Fitting a helical minibinder to an oxidoreductase NAD-binding domain

How does a small protein grip a surface where oily and polar groups sit side by side? Covering hydrocarbon can stabilize a complex, but every polar group stripped of water needs a new partner. That is the problem posed by this site on an oxidoreductase FAD/NAD(P)-binding domain-containing protein from green plants. The structures and binding effects described here are computed estimates that only experiments could confirm.

The target sequence is: MIAGGTGITPMWQVAYHILSNPKDQTKVSLIFGNLSENDILIKEELDDLAKQYPEDFHVYYVVNEAGPGWTGGTGFISADTIKAHLPPPSEGTLTLRCGPPGMNKAMEAHLNGLGYTESMQYQF

The 84-residue starting binder is: MTLIELLKIKIELDKIIKSGKFKSEKEKEDVKKALFEVKKLIIIRFAKDVTKEYERRYPGQKNNLKLYIEATKEFYKKYEKYIN

Co-folded model of the target and the binder:
Amino acid sequence: MIAGGTGITPMWQVAYHILSNPKDQTKVSLIFGNLSENDILIKEELDDLAKQYPEDFHVYYVVNEAGPGWTGGTGFISADTIKAHLPPPSEGTLTLRCGPPGMNKAMEAHLNGLGYTESMQYQF
Amino acid sequence: MTLIELLKIKIELDKIIKSGKFKSEKEKEDVKKALFEVKKLIIIRFAKDVTKEYERRYPGQKNNLKLYIEATKEFYKKYEKYIN
């Protein structure tokens, strides 16, 4: 999952649906991009979800403007960030993306360059 | 509150912020806090509404993740202009 700003809305629903269903063994990795630390909607809920499902859910925050003590990513979500935090391309992998149009285009380009096929990509 | 009522509040708060007409710095900060909280409530309410609509349309299909993603997209596209 790659979300930007309010694009977290469908991502939260799908992630919560997967993780709250004990019959669903899907693992979720989320990269969530925002302008600053103070703009991260539902961060507490996402962090709590990661604590509740530490083997099945991982979240990585990227902000354009970071303050002192920020431990997440900074700047735009790069191809290196995707490679480090998302599963590699495979038949069992689906990448979901939702955010501003510029982010969606940039993430599509990064995913294509990393070897994710069209069948491995879904845009909200 | 319904999703539509929350979206109406978000729109009004967005208008106030764009106007830049605040009586004080405290009022400006209070409006920004309210907007952040309303956006959080929209996300949570959206999730409840999608779950309810999915169960209504596709009873017994809880484990069909592909169908769930498509239903979520359909519902998101209906409201995305107002959410964003």

The binder's second helix lies along target T9, W12, Q13, L41 and I42, while its third covers target P10, V14, L96, Y122 and F124. Each mutant is made from, and compared with, the best design so far, called the template. Mutations always refer to the binder.

The first mutant combines I43M and E70R. I43 nestles among target I8, T9, W12, L41 and I42, while E70 only grazes target Y122. The calculation disfavors the pair. It finds no reliable bound arrangement, so contacts cannot explain the result, though a longer side chain at 43 may fit that cluster poorly.

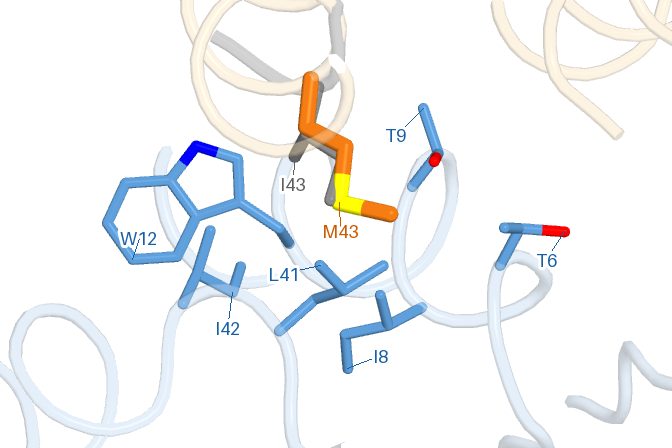
I43M beside target I8, T9, W12, L41 and I42, with the old side chain gray, the new one orange and target residues blue. These views use one predicted model apiece and draw its polar contacts as dashes; the text counts only contacts that most of the models share.

Next come F36H and Y68L. F36 rests against target D39, I40 and L41, and Y68 hydrogen-bonds to target Q13 while touching H17. This mutant is favored and becomes the template. H36 keeps target D39 and L41, L68 meets target V14 and H17, and binder Y54 reaches target H17 too. Leucine may suit the nonpolar V14 well enough to offset the lost hydrogen bond, but either mutation could be responsible.

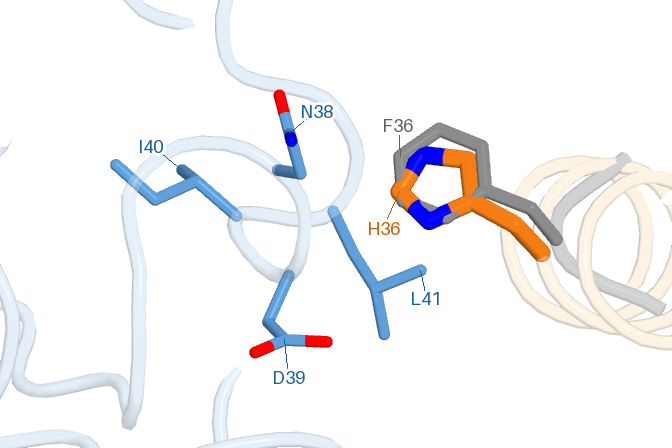
F36H beside target N38, D39, I40 and L41.

L65I and K73R both alter the third helix. L65 touches target I18 and T26, while K73 lies across target Y122 and F124 and hydrogen-bonds to the Q123 backbone. The calculation is essentially indifferent, so the template stays. Both replacements reproduce the old contacts, as suits such similar side chains.

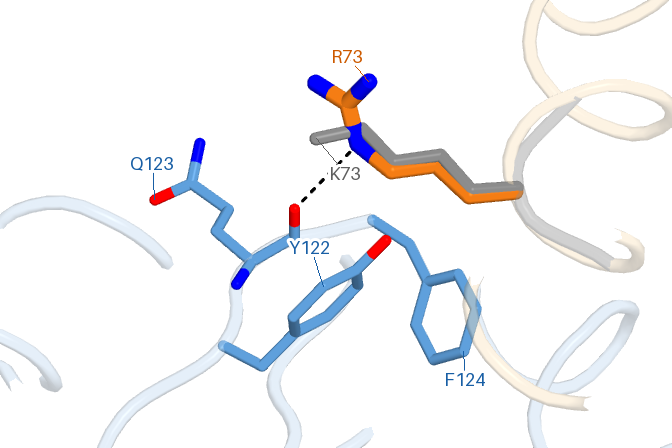
K73R beside target Y122, Q123 and F124.

F46D with K77R replaces a ring covering target T9 and Q13 and a lysine that brushes target F124. The mutant is strongly disfavored. D46 hydrogen-bonds to target Q13 but leaves T9, and binder T51 loses its own bond to Q13. With R77 still peripheral, exchanging a broad ring for a small charge is the likelier cost.

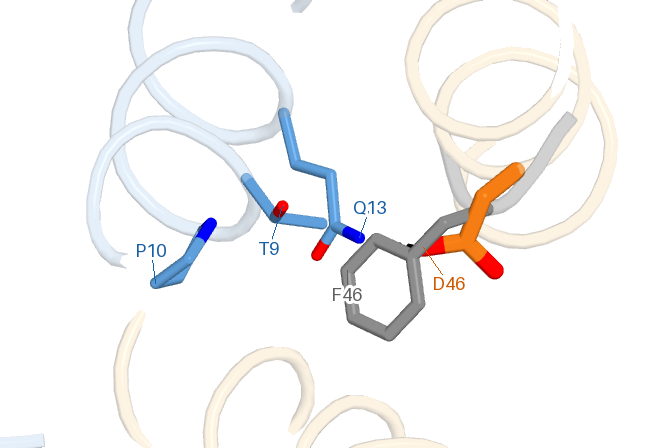
F46D beside target T9, P10 and Q13.

The next pair is K62Y and Y76M. K62 makes a backbone hydrogen bond to target H17, and Y76 sits against target P10, C98 and F124. The calculation disfavors this by a wide margin. Y62 touches target N21 and K23 but drops the H17 bond, and M76 no longer reaches target C98. Binder N63 also loses its bond to target N21, so both ends of the third helix may be less well held.

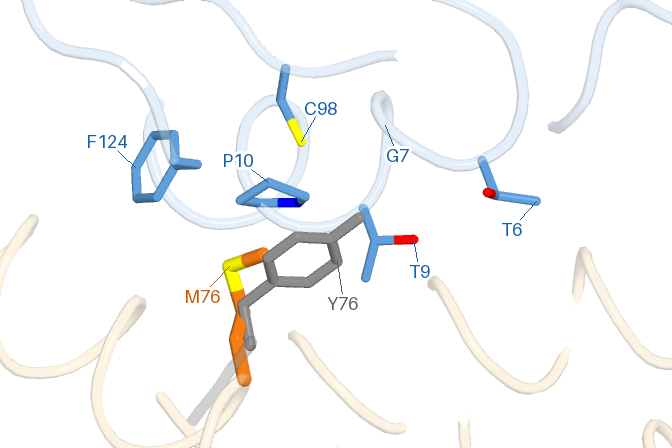
Y76M beside target P10, C98 and F124.

T72F and K73D change neighbors. T72 fits among target P10, Q13, V14 and F124, and K73 holds the target's Y122 to F124 stretch. Together they are heavily disfavored. F72 loses target P10 and F124, while D73 trades the Q123 backbone bond for one to target Y122. The ring may be too bulky, and aspartate may be repelled by the carboxylate ending the modelled target chain.

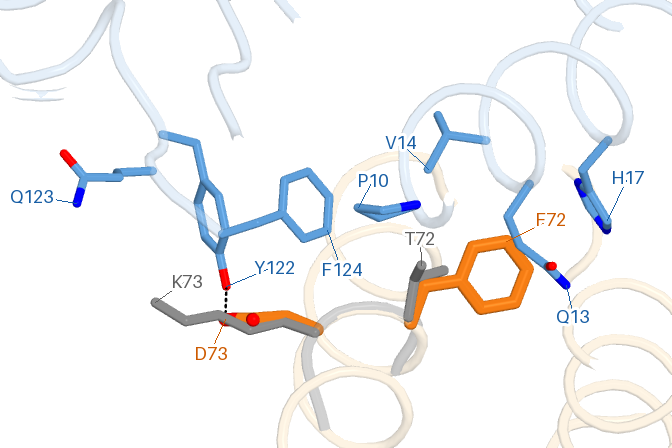
T72F and K73D beside target P10, Q13, V14, Y122 and F124.

F46I and E70D alter the ring over target T9 and Q13 and the glutamate near target Y122. The result is strongly disfavored. D70 gains a hydrogen bond to Y122, but I46 touches only T9, and binder I43 slips away from target I8 and W12. Hydrophobicity alone seems insufficient at 46.

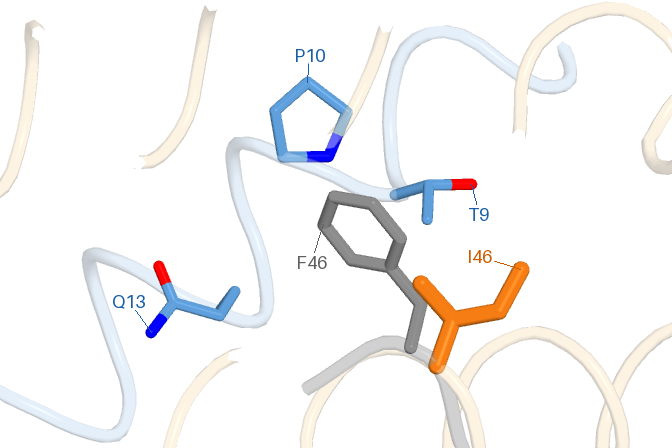
F46I beside target T9, P10 and Q13.

H36F restores the original ring where histidine touches target D39 and L41, and I43V shortens the side chain in the cluster around target W12. The calculation sees little difference, and the template is kept. F36 regains target I40, while V43 gives up L41 but holds I8, T9, W12 and I42. Valine probably preserves enough of isoleucine's branched, oily shape.

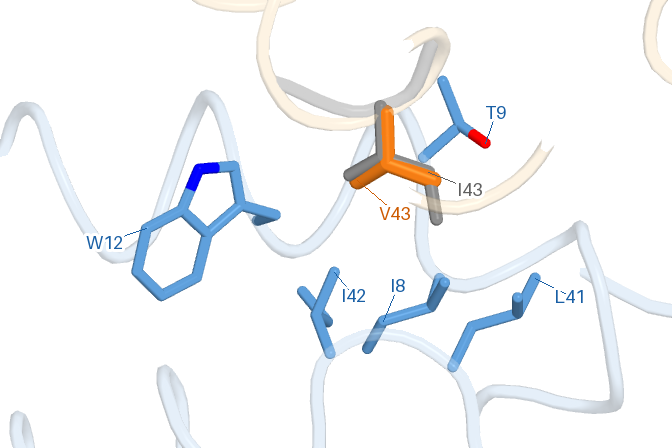
I43V beside target I8, T9, W12, L41 and I42.

H36D and I43T revisit those positions, which share a contact with target L41. This version is disfavored. D36 hardly reaches L41, and T43 retains only target W12 and I42. Threonine is about valine's size, so its hydroxyl may be unwelcome here, while aspartate brings a like charge toward target D39.

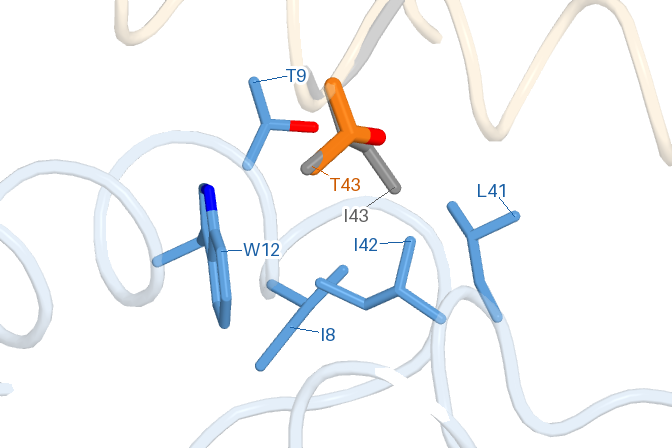
I43T beside target I8, T9, W12, L41 and I42.

H36L comes with I83F, changing the histidine by target D39 and L41 and an isoleucine against target T9. The calculation weighs heavily against them. L36 merely skims target N38 and L41, and although F83 keeps T9, binder N84 loses its hydrogen bond to target T6. A flat ring may fit better at 36, or the added bulk at 83 may displace the binder's tail.

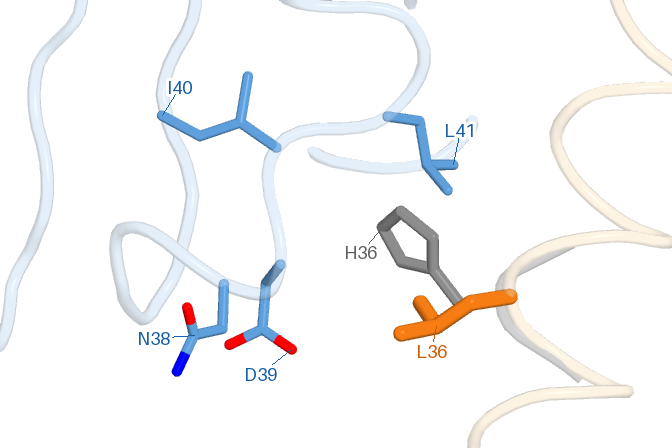
H36L beside target N38, D39, I40 and L41.

F46M and K62M put methionine in place of the ring on target T9 and Q13 and the lysine bonded to target H17. The mutant is disfavored. M62 keeps that bond, which comes from the backbone, but M46 loses T9, and binder K73 lets go of target Q123. A flexible chain probably cannot cover the same area as the ring.

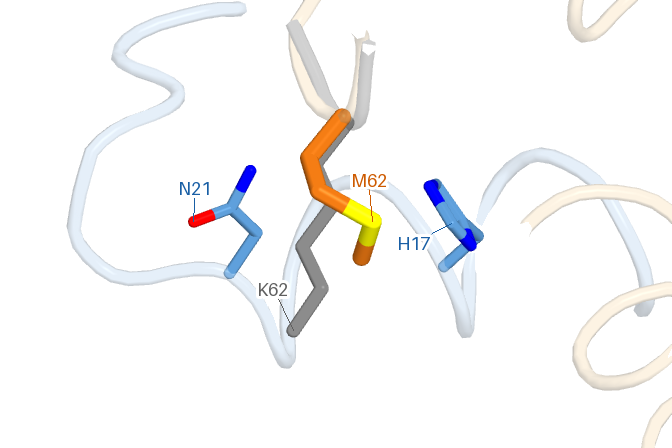
K62M beside target H17 and N21.

I43V returns alongside F46E, altering two residues that both touch target T9. The pair is strongly disfavored. V43 loses target W12 and L41, and E46 keeps T9 without Q13. Since valine was tolerated earlier, suspicion falls on the glutamate, whose charge may be costly to shield from water.

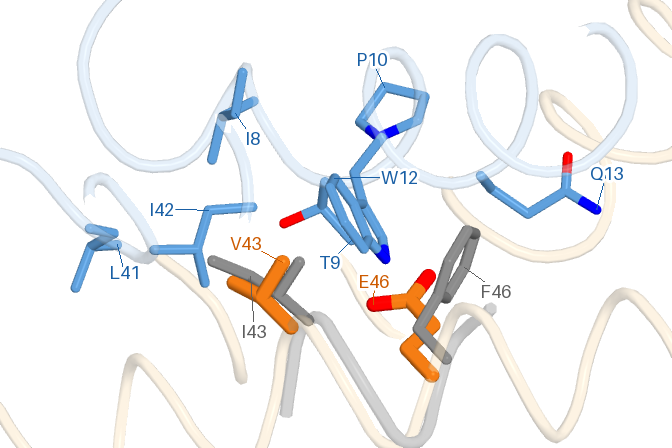
I43V and F46E beside target I8, T9, W12, Q13 and I42.

F46Q with E70Y tests an uncharged amide in place of the ring on target T9 and Q13, plus a tyrosine at the fringe near target Y122. The calculation disfavors it sharply. Both newcomers make only glancing contact, and binder T51 loses its bond to target Q13. Charge therefore seems not to be the whole problem at 46.

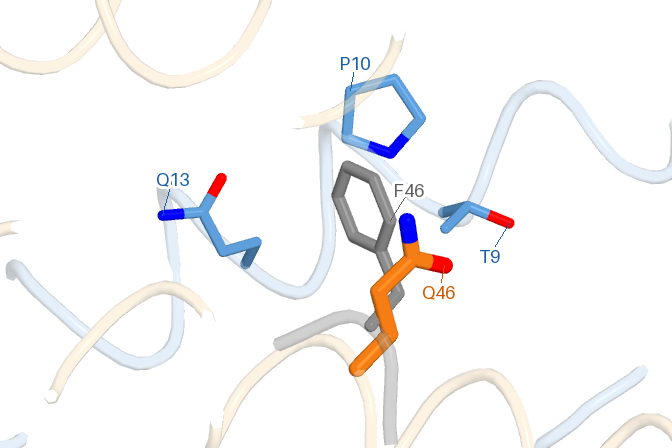
F46Q beside target T9, P10 and Q13.

F46L and N84D replace the same ring and the asparagine that hydrogen-bonds to target T6. This mutant is also strongly disfavored. L46 scarcely meets target T9, D84 loses the T6 bond, and binder I43 and Y76 withdraw from target I8 and C98, respectively. The ring may help seat its neighbors, although N84D could share the blame.

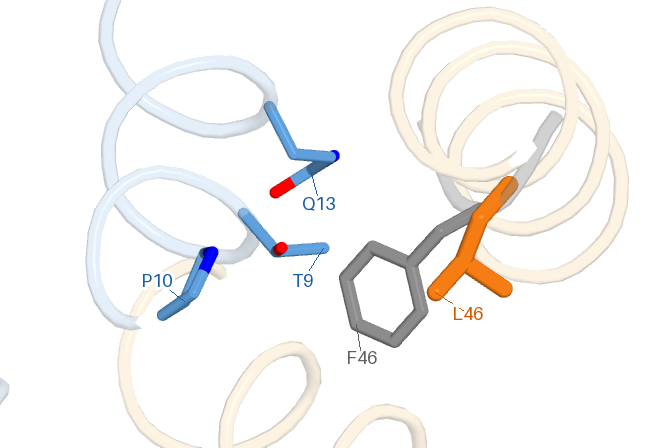
F46L beside target T9, P10 and Q13.

I69P and Y76F follow. I69 occupies a hydrophobic patch around target L96, Y122 and F124, and Y76 lies against target P10, C98 and F124. The calculation strongly disfavors the combination and cannot place the binder with confidence. Proline lacks the backbone NH that a helix needs, making it the likelier culprit and leaving Y76F hard to judge.

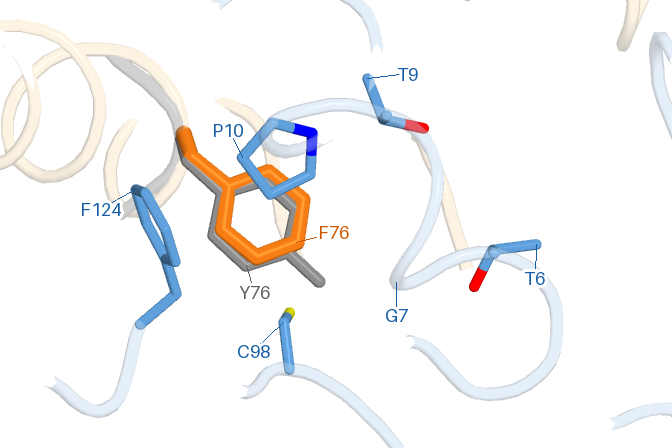
Y76F beside target P10, C98 and F124.

K39M and T51S alter a lysine leaning on target L41 and a threonine hydrogen-bonded to target Q13. They are favored, and both enter the template. M39 spans target L41 and T6, S51 preserves the Q13 bond, and binder L68 picks up target I18. Methionine may offer lysine's reach without a charge to bury, though its contribution is not isolated.

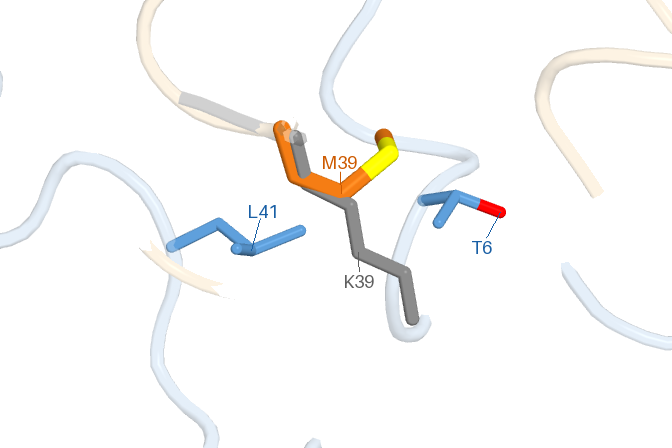
K39M beside target T6 and L41.

K40A comes with I69M. K40 touches target I42 and forms a salt bridge with target E45, while I69 contacts target L96, Y122 and F124. The calculation leans neither way, so the template stands. A40 loses the salt bridge, and M69 exchanges target F124 for L94. Either the bridge matters little or methionine makes up for it.

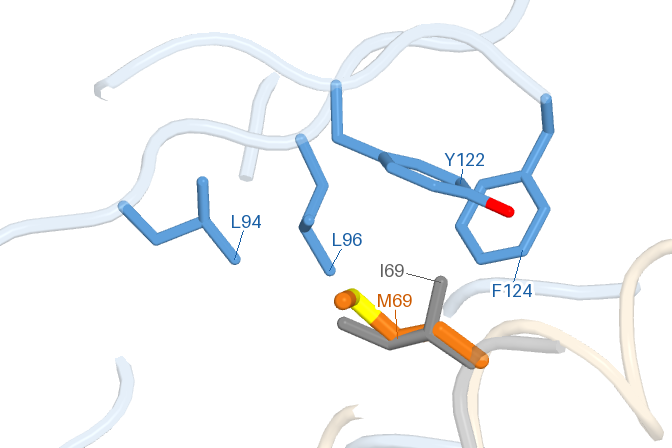
I69M beside target L94, L96, Y122 and F124.

I44T and I69D replace one isoleucine that just brushes target E45 and another in the patch around target L96. The mutant is heavily disfavored. No dependable model of the complex emerges, but pressing aspartate's charge against that oily patch is a plausible cause.

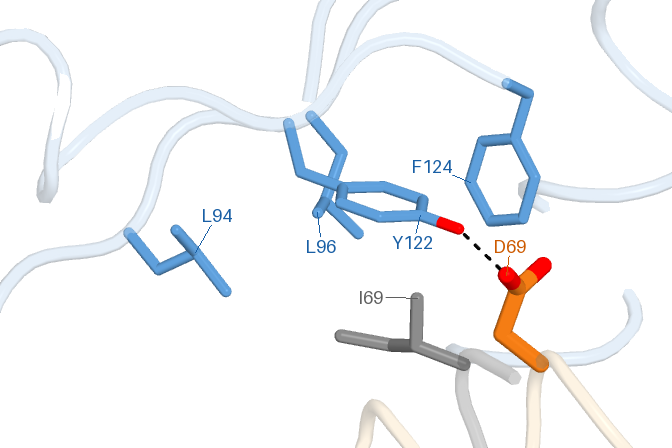
I69D beside target L94, L96, Y122 and F124.

Y54F and I69L change the tyrosine against target H17 and the isoleucine on target L96, Y122 and F124. The calculation favors this pair, which becomes the template. F54 keeps H17, while L69 trades F124 for target V14. Leucine may fit the patch and the helix better, or shedding the tyrosine hydroxyl may help.

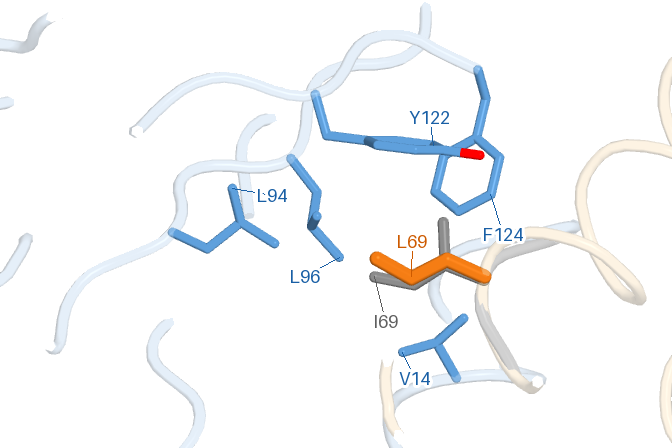
I69L beside target V14, L94, L96, Y122 and F124.

That last template is the best design overall, carrying F36H, K39M, T51S, Y54F, Y68L and I69L. The calculation favors it greatly over the start and models its interface with confidence.

Its sequence is: MTLIELLKIKIELDKIIKSGKFKSEKEKEDVKKALHEVMKLIIIRFAKDVSKEFERRYPGQKNNLKLLLEATKEFYKKYEKYIN

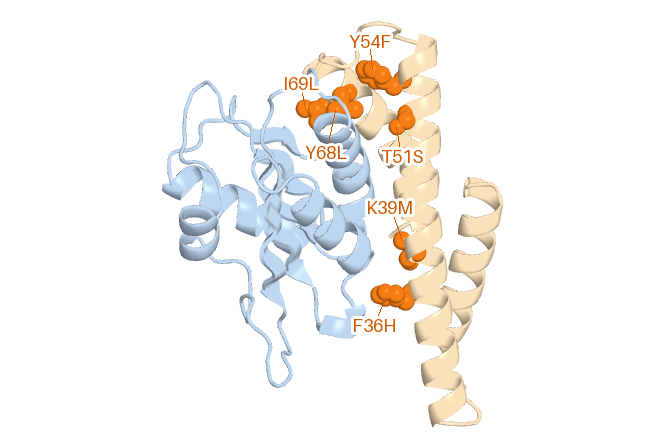
The final complex, with the target pale blue, the binder pale orange and side chains that differ from the start as orange spheres.

For this target, the predictions favor a largely nonpolar binding face with well-placed polar partners. On the binder's second helix, they prefer a branched hydrophobe at 43 against target I8 and W12, and phenylalanine at 46 over target T9 and Q13, where every replacement appeared in a disfavored mutant. The favored designs also have a ring at 36 and, in the best case, methionine at 39 near target L41, a small hydroxyl side chain at 51 for target Q13, and an aromatic at 54 for target H17.

On the third helix, the predictions favor leucines at 68 and 69 around target V14 and L96, a compact residue at 72, a long positive side chain at 73 for the target Q123 backbone, and tyrosine at 76 against target P10 and C98. Hydrogen bonds from binder K62, N63 and N84 to target H17, N21 and T6, respectively, appear worth keeping. The things to avoid are polar groups at 43, loss of the ring at 46, proline or aspartate at 69, and bulk at 72 combined with negative charge at 73. Because mutations came in pairs, each of these preferences remains an inference.